# Mutating a minibinder against a Glossina phosphatase

The target is the low molecular weight phosphotyrosine protein phosphatase from Glossina.

Target sequence: MAKKILMVCLGNTCRSPIAEAVMLEILKKAGLSENWHVDSAAIADWNVNCPPEPRALRTMAKHGLSYSNQGRQIQEVDFQEFDYIFGMDKSNVNHLERLAPKNCKAKILLLGDFGLPKNERIIIDPYFDHDDAGFEKAYQQSVIACEAFLKNVLFKK

Starting binder: PPEIRTPSGRRATRREYRAEADRLRAQARGIKDRAQAVLDESEARGFSPEHLRALRRHRDEFRRVRDELLAVEAGYAAL

Backbone model:
């Protein structure tokens, strides 16, 4: 049975699209594309049906990642359909835990808890930055965290 | 892409486009901070219709500022 991962941030235009694209690429390189599904969503409904922020698109393109998904708001059904739901920061995780129904299937996790040093476990919202540096950092954090998560799941004893 | 012009009608410089983008980013940050406060309060006390109405107001404000910022950035890229 396929495993399903949902990447979540406040707006679904900056951090979660990058994390989605990174996880898809890691799964592809591991030969697991047929066994895993990755999507992203927002806490807020601000950017429904919008493409990612241009700096997020530039960052993904710089690293050879294709991306065509659009923003959507998380729905209650996602907690039944997904095996893993990742927040990018503590506010995302706290809100996800509040939204989760009693019979939630998904494990709600902080993405940065995997593989990142304690002081870098929060993937900070880069939307308000003046340049691309925060988007590049979100990419680098996502690579480390997604690789560590996948290794944990595949090789957990 | 839309052009920014000064009060005199002159085309805005690259520096003036950046200043307008910075102003819009500051507005967007204020909106996000207020929306985050509503989300944090709802986490502490449970969601309410008042929280939903506030989030809708902040959504509409954010969408206007986001769209204006995208237009300013497109104009800058066209310089």
């Amino acid at each position: 049975m396929a495993k399903k991962i949902l990447m979540v941030c406040l707006g679904n235009t900056c951090r979660s699209p990058i994390a989605e694209a990174v996880m898809l690429e890691i799964l592809k390189k591991a030969g697991l594309s047929e066994n895993w599904h990755v999507d992203s969503a927002a806490i807020a409904d601000w950017n429904v049906n919008c493409p990612p922020e241009p700096r997020a698109l530039r960052t993904m393109a710089k690293h050879g990642l294709s991306y065509s998904n659009q923003g959507r708001q998380i729905q209650e059904v996602d907690f039944q359909e997904f095996d893993y739901i990742f927040g990018m920061d503590k506010s995302n995780v706290n809100h996800l835990e509040r939204l989760a129904p009693k019979n939630c299937k998904a494990k709600i996790l902080l993405l940065g808890d995997f593989g990142l040093p304690k002081n870098e476990r929060i993937i900070i919202d880069p939307y308000f930055d003046h340049d691309d540096a925060g988007f590049e950092k979100a990419y680098q954090q996502s690579v480390i965290a997604c690789e560590a998560f996948l290794k944990n799941v595949l090789f957990k004893k | 892409p839309p052009e920014i012009r000064t009060p005199s009608g002159r085309r805005a410089t690259r520096r003036e486009y950046r200043a307008e983008a910075d102003r819009l980013r500051a507005q967007a940050r204020g909106i996000k901070d207020r929306a985050q406060a509503v989300l944090d309060e709802s986490e502490a006390r449970g969601f309410s219709p008042e929280h939903l109405r506030a989030l809708r107001r902040h959504r509409d404000e954010f969408r206007r500022v986001r769209d204006e910022l995208l237009a300013v950035e497109a104009g800058y890229a066209a310089l």

Nothing here is measured: every structure and every effect on binding is a computed prediction.

## Contacts along the binder's helices

Q: If the binder carried R66S, would it bind more strongly?

A: No, binding is predicted to weaken. Arg66, on binder helix 2, hydrogen-bonds to the target's Asn47 and Trp46 backbone. Serine is probably too short to reach them, and the mutant has no reliable placement.

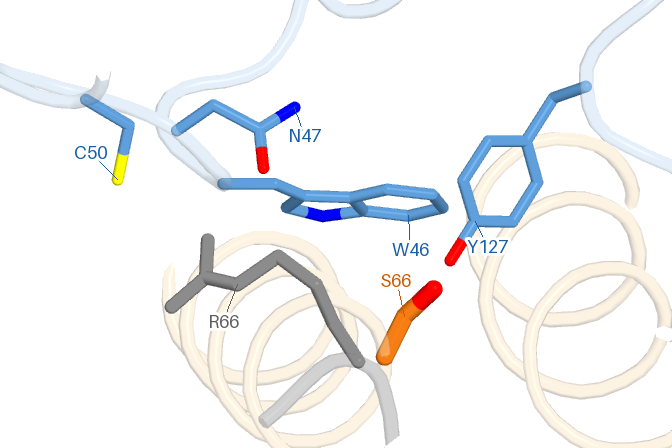
R66S overlaid on the earlier pose, with the old side chain gray, the new one orange, and target Trp46, Asn47, Cys50 and Tyr127 blue. Each close-up shows one of several predicted models, with close polar atoms joined by dashes; the text follows the consensus of the predictions, so the two can differ.

Q: Would D40Q strengthen the binder's grip?

A: No, the modelled grip weakens. Asp40, on binder helix 1, only grazes target Ser91, so its contacts don't explain why glutamine leaves the pose uncertain.

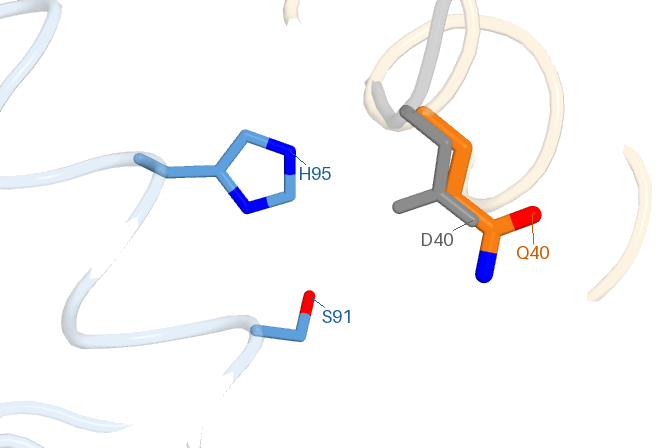
D40Q beside target Ser91 and His95.

Q: Does A28G/Q36R/L69Y improve recognition of the target?

A: No, predicted recognition worsens. Binder Ala28 rests against target Phe128, Gln36 hydrogen-bonds to target Ser91, and Leu69 brushes target Tyr127. The mutant has no dependable pose. Glycine may loosen helix 1, but this step cannot separate the mutations.

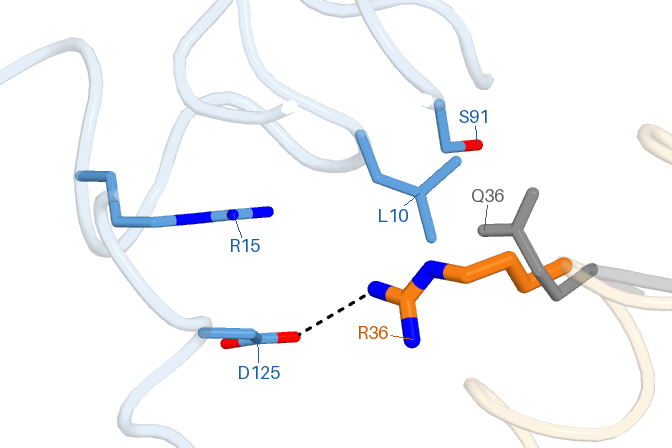
Q36R among target Leu10, Arg15, Ser91 and Asp125.

Q: With Q36N/L69F/E73Y, would binding get stronger?

A: No, it is expected to weaken. Asparagine shortens the binder side chain that reaches target Ser91, while rings replace binder Leu69 and Glu73, which have little or no steady contact. Where those rings end up is uncertain.

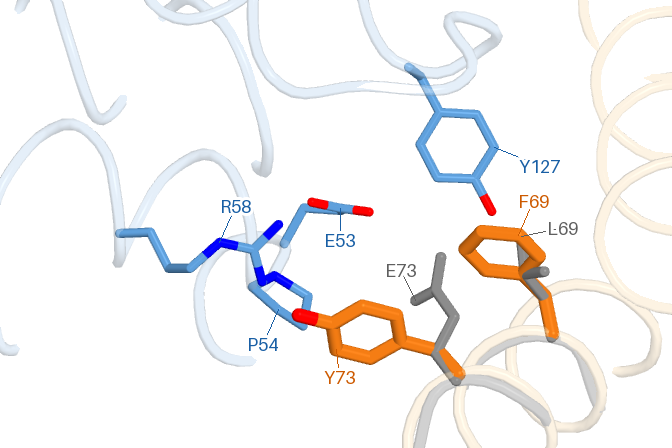
E73Y and L69F overlaid on the earlier pose, near target Glu53, Pro54, Arg58 and Tyr127.

Q: Would E43D/R59A/R66M tighten the grip?

A: No, the predicted grip loosens. Binder Glu43 lies against target Asn94, His95 and Arg98, and binder Arg59 forms a salt bridge with target Asp45. Shortening the former and removing the charges at 59 and 66 plausibly costs polar contacts on both helices, and no clear pose emerges.

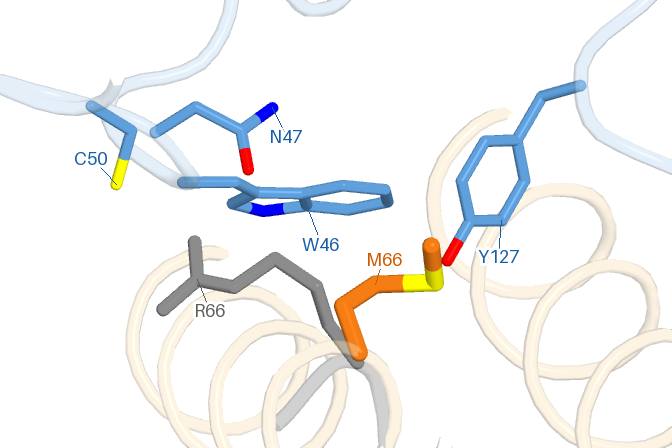
R66M overlaid on the earlier pose, near target Trp46 and Asn47.

Q: Does R29H/F47L/L69F improve recognition?

A: No, computed recognition declines. Binder Arg29 leans on target Phe128, and Phe47, in a binder loop, meets target His95. Their smaller replacements may cover these rings less well, though the mutant's placement is too uncertain to tell.

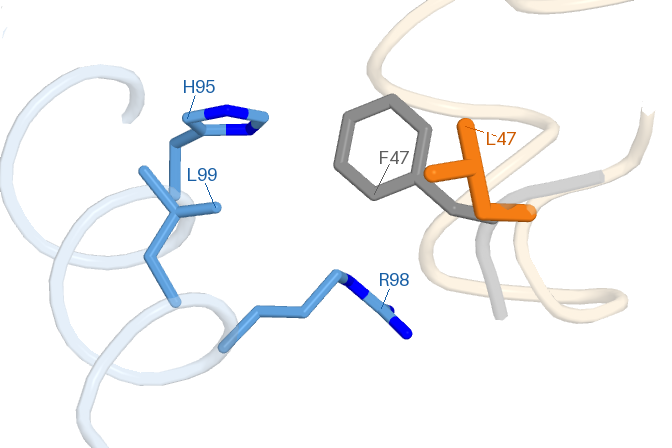
F47L overlaid on the earlier pose, near target His95, Arg98 and Leu99.

Q: If the binder carried A35R/F62L/L69K, would it bind more tightly?

A: No, predicted binding weakens. Binder Ala35 and Phe62 both sit against target Trp46, with Phe62 also meeting target Tyr127. Adding long, charged side chains while removing a ring may suit this aromatic surface poorly. No convincing pose results.

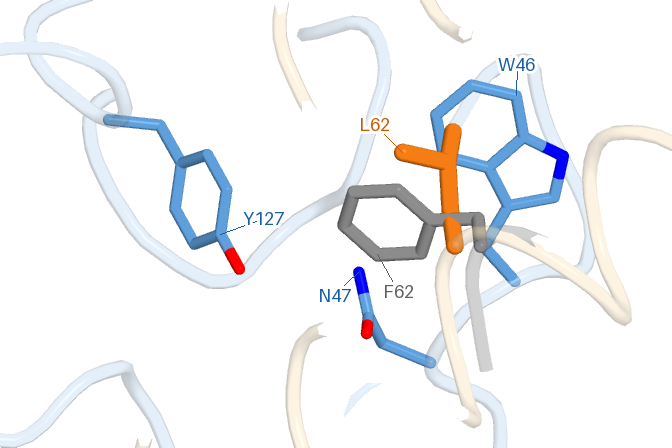
F62L overlaid on the earlier pose, near target Trp46, Asn47 and Tyr127.

Q: Would R25N/K32F/S42Y strengthen the grip?

A: No, the modelled grip weakens. Binder Arg25 hydrogen-bonds to the target's Asp129 backbone, Lys32 lies against target Leu10 and Phe128, and the backbone of Ser42 bonds to target Arg98. With all three replaced, the pose is unresolved and no single mutation can be blamed.

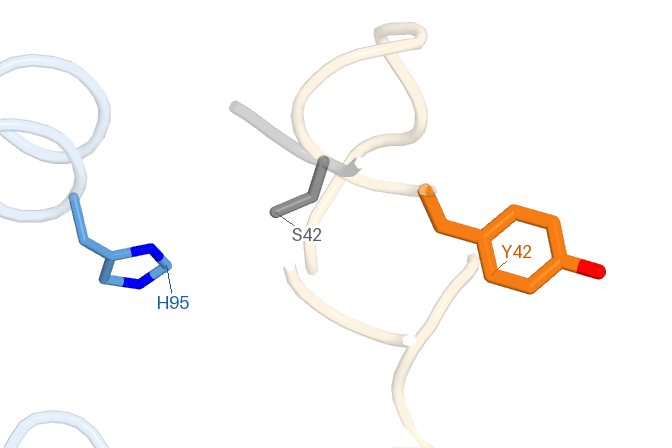
S42Y overlaid on the earlier pose, near target His95.

Q: Does S42A alone improve recognition?

A: No, recognition is predicted to worsen. Alanine could make the same backbone hydrogen bond to target Arg98, so the contacts don't explain why the binder's placement becomes unreliable.

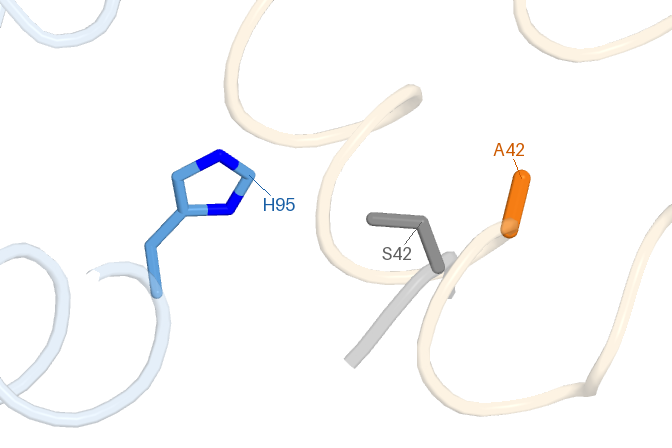
S42A overlaid on the earlier pose, beside target His95.

## Around the target's Trp46, Pro54 and Leu10

Q: With F62M, would binding get stronger?

A: No, it is expected to weaken. Methionine keeps binder position 62 nonpolar, yet the pose becomes uncertain. This suggests that target Trp46 and Tyr127 favor a flat ring over a flexible chain.

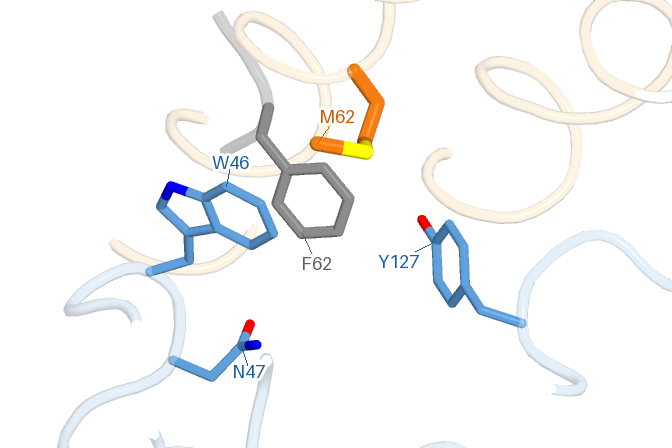
F62M beside target Trp46, Asn47 and Tyr127.

Q: Would L70Y firm up the grip?

A: No, the predicted grip slackens. Binder Leu70 rests on target Pro54, where a larger, more polar tyrosine may fit poorly, and the mutant finds no clear placement. The starting sequence remains the working design.

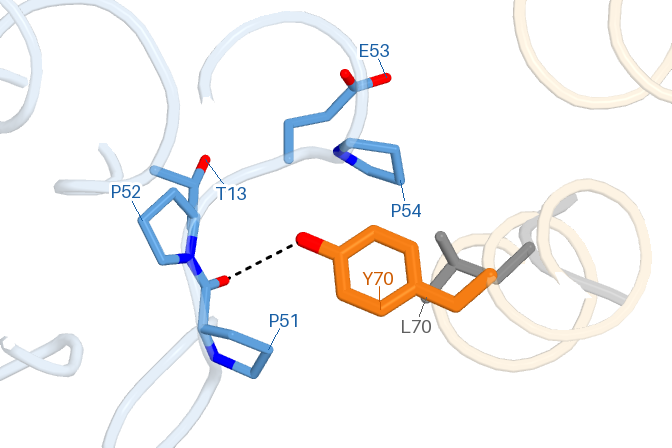
L70Y near target Thr13, Pro51, Pro52, Glu53 and Pro54.

Q: Does Q36L improve recognition?

A: Yes, predicted recognition improves greatly. Binder position 36 trades its hydrogen bond to target Ser91 for packing against target Leu10 and His95. Elsewhere, binder Lys32 gains a salt bridge to target Asp125 and Arg25 settles against target Phe128 and Asp129, although Asp22 loses its packing with target His130.

A medium-sized hydrophobic side chain seems to suit this spot, consistent with the poorer results for arginine and asparagine, though those come with other mutations. Q36L joins the working design.

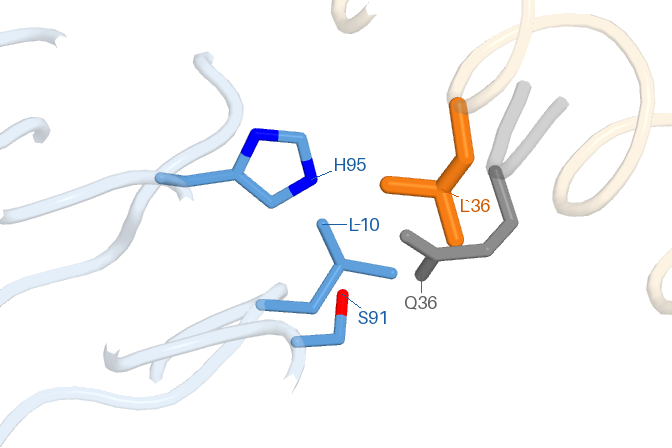
Q36L among target Leu10, Ser91 and His95.

## The target's loops at Asp45 and Tyr127

Q: If the working design carried R59H/R63E/L70F, would it bind more strongly?

A: No, predicted binding is far weaker. Binder Arg59 pairs with target Asp45, and Arg63 hydrogen-bonds to the target backbone at Asp45 and Trp46. Mostly neutral histidine and negative glutamate are probably poor partners for this acidic spot, though the ring at binder position 70 may also matter. The mutant cannot be placed reliably.

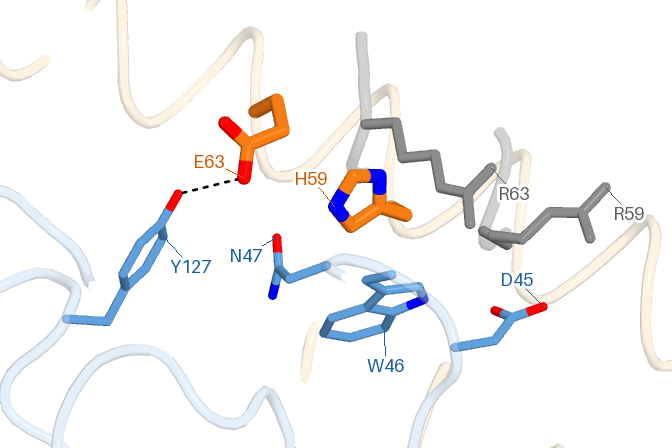
R59H and R63E near target Asp45, Trp46, Asn47 and Tyr127.

Q: Would A28S/K32E/F62L strengthen the grip?

A: No, the computed grip weakens. The binder adopts a different pose. Its residue 32 leaves target Leu10, Trp46 and Asp125, keeping target Phe128 and hydrogen-bonding to target His130. Binder Leu62 meets target Phe128 instead of Trp46 and Tyr127, and binder Ser28 only skims target His130. Reversing the charge opposite Asp125 is one likely contributor.

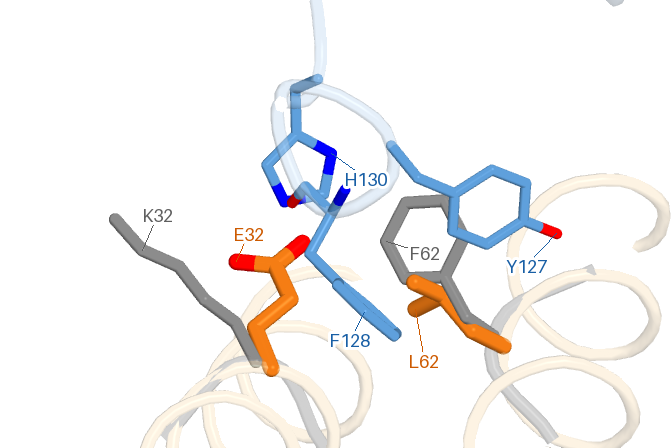
K32E and F62L, with the old binder overlaid on the new pose, near target Tyr127, Phe128 and His130.

Q: Does L39M/F62W/E73M improve recognition?

A: Yes, modelled recognition improves. Binder Trp62 keeps the contacts with target Trp46 and Tyr127, reaches Phe128 as well, and hydrogen-bonds to target Asn47. Binder Leu69 now nestles against target Tyr127. Binder Met39 touches target His95 more lightly than leucine does, and position 73 still has no steady partner.

Tryptophan's broader ring and NH donor are the likeliest explanation, but no step isolates them. All three mutations enter the working design.

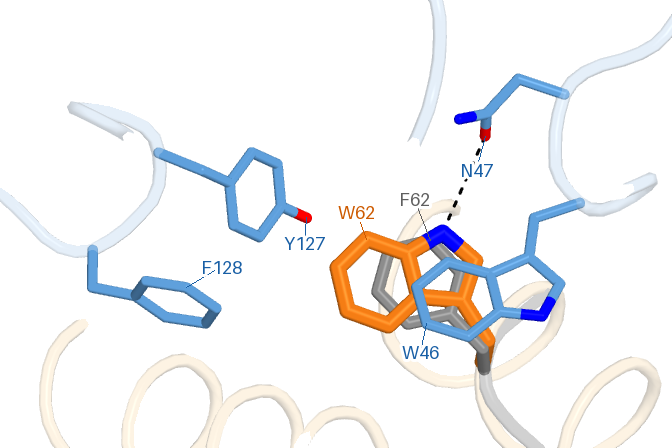
F62W among target Trp46, Asn47, Tyr127 and Phe128.

Q: With R25M/L36W/R63E, would binding get stronger?

A: No, it is predicted to weaken sharply. Binder residue 25 loses target Phe128 and Asp129, residue 36 leaves target Leu10 to graze Ile124, and residue 63 swaps its bonds to the target's Asp45 and Trp46 backbone for bonding to Tyr127. As the pose shifts, binder Lys32 and Ala35 lose target Trp46, and Lys32 also loses target Leu10. Tryptophan may be too bulky at 36, though the lost arginines could matter as much.

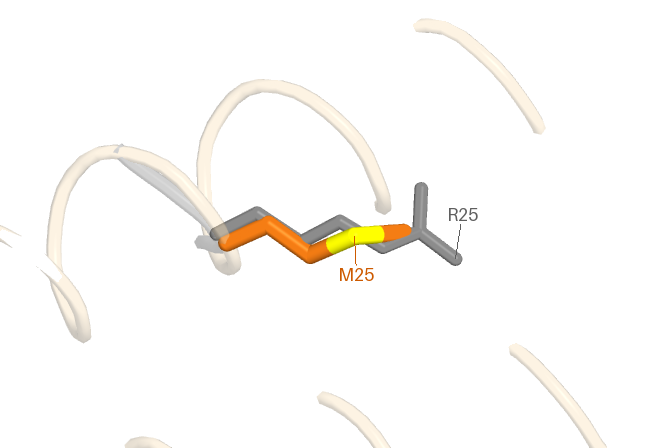
R25M, with the old binder overlaid on the new pose and no target residue close enough to draw.

## The end of binder helix 1

Q: Would A44R strengthen the grip?

A: No, predicted binding stays roughly where it is. Binder Ala44 has no steady contact, and arginine only brings a positive charge near the target's likewise positive Arg98. The working design keeps alanine.

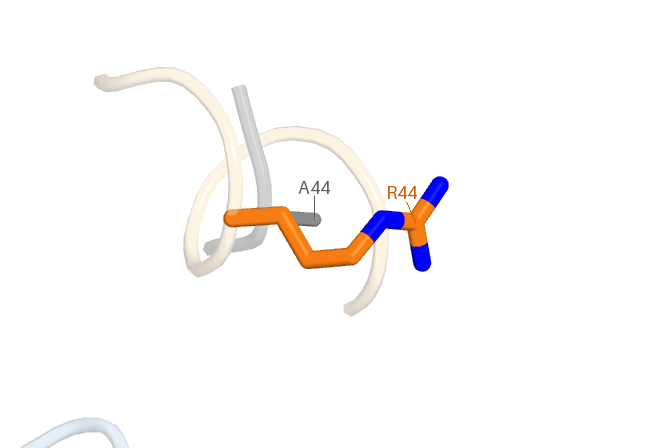
A44R, with no target residue close enough to draw.

## What this target wants from a binder

The best design carries Q36L/L39M/F62W/E73M and is predicted to bind far better than the start, with a confidently modelled interface.

Final binder: PPEIRTPSGRRATRREYRAEADRLRAQARGIKDRALAVMDESEARGFSPEHLRALRRHRDEWRRVRDELLAVMAGYAAL

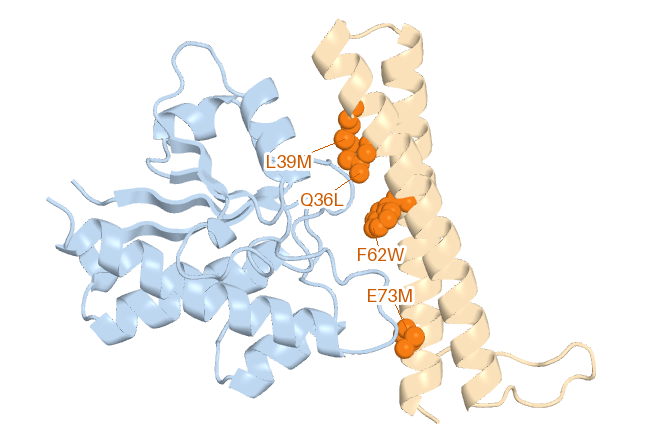
The final complex, with the target pale blue, the binder pale orange, and side chains that differ from the start as orange spheres.

The predictions favor a hydrophobic center: leucine at binder position 36 against target Leu10, and an aromatic ring at 62 against target Trp46 and Tyr127. Leu36 is the only gain traced to a single mutation, while Trp62 probably adds to it by reaching target Phe128 and Asn47. Binder Ala35, Leu69 and Leu70 extend the nonpolar contact.

Around that center, they favor long, positive binder side chains: Lys32 for target Asp125, Arg59 for target Asp45, Arg63 and Arg66 for the target loop from Asp45 to Asn47, and Arg25 for the target's Asp129 backbone. Of these, only Arg66 is tested alone. Binder Asp40 and Glu43 complete the final interface with hydrogen bonds to target His95.

The predictions disfavor shortening or reversing those positive side chains, removing the ring at 62, or adding one at 70. They also argue for keeping binder Asp40 and Ser42, whose modest starting contacts understate the predicted cost of replacing them.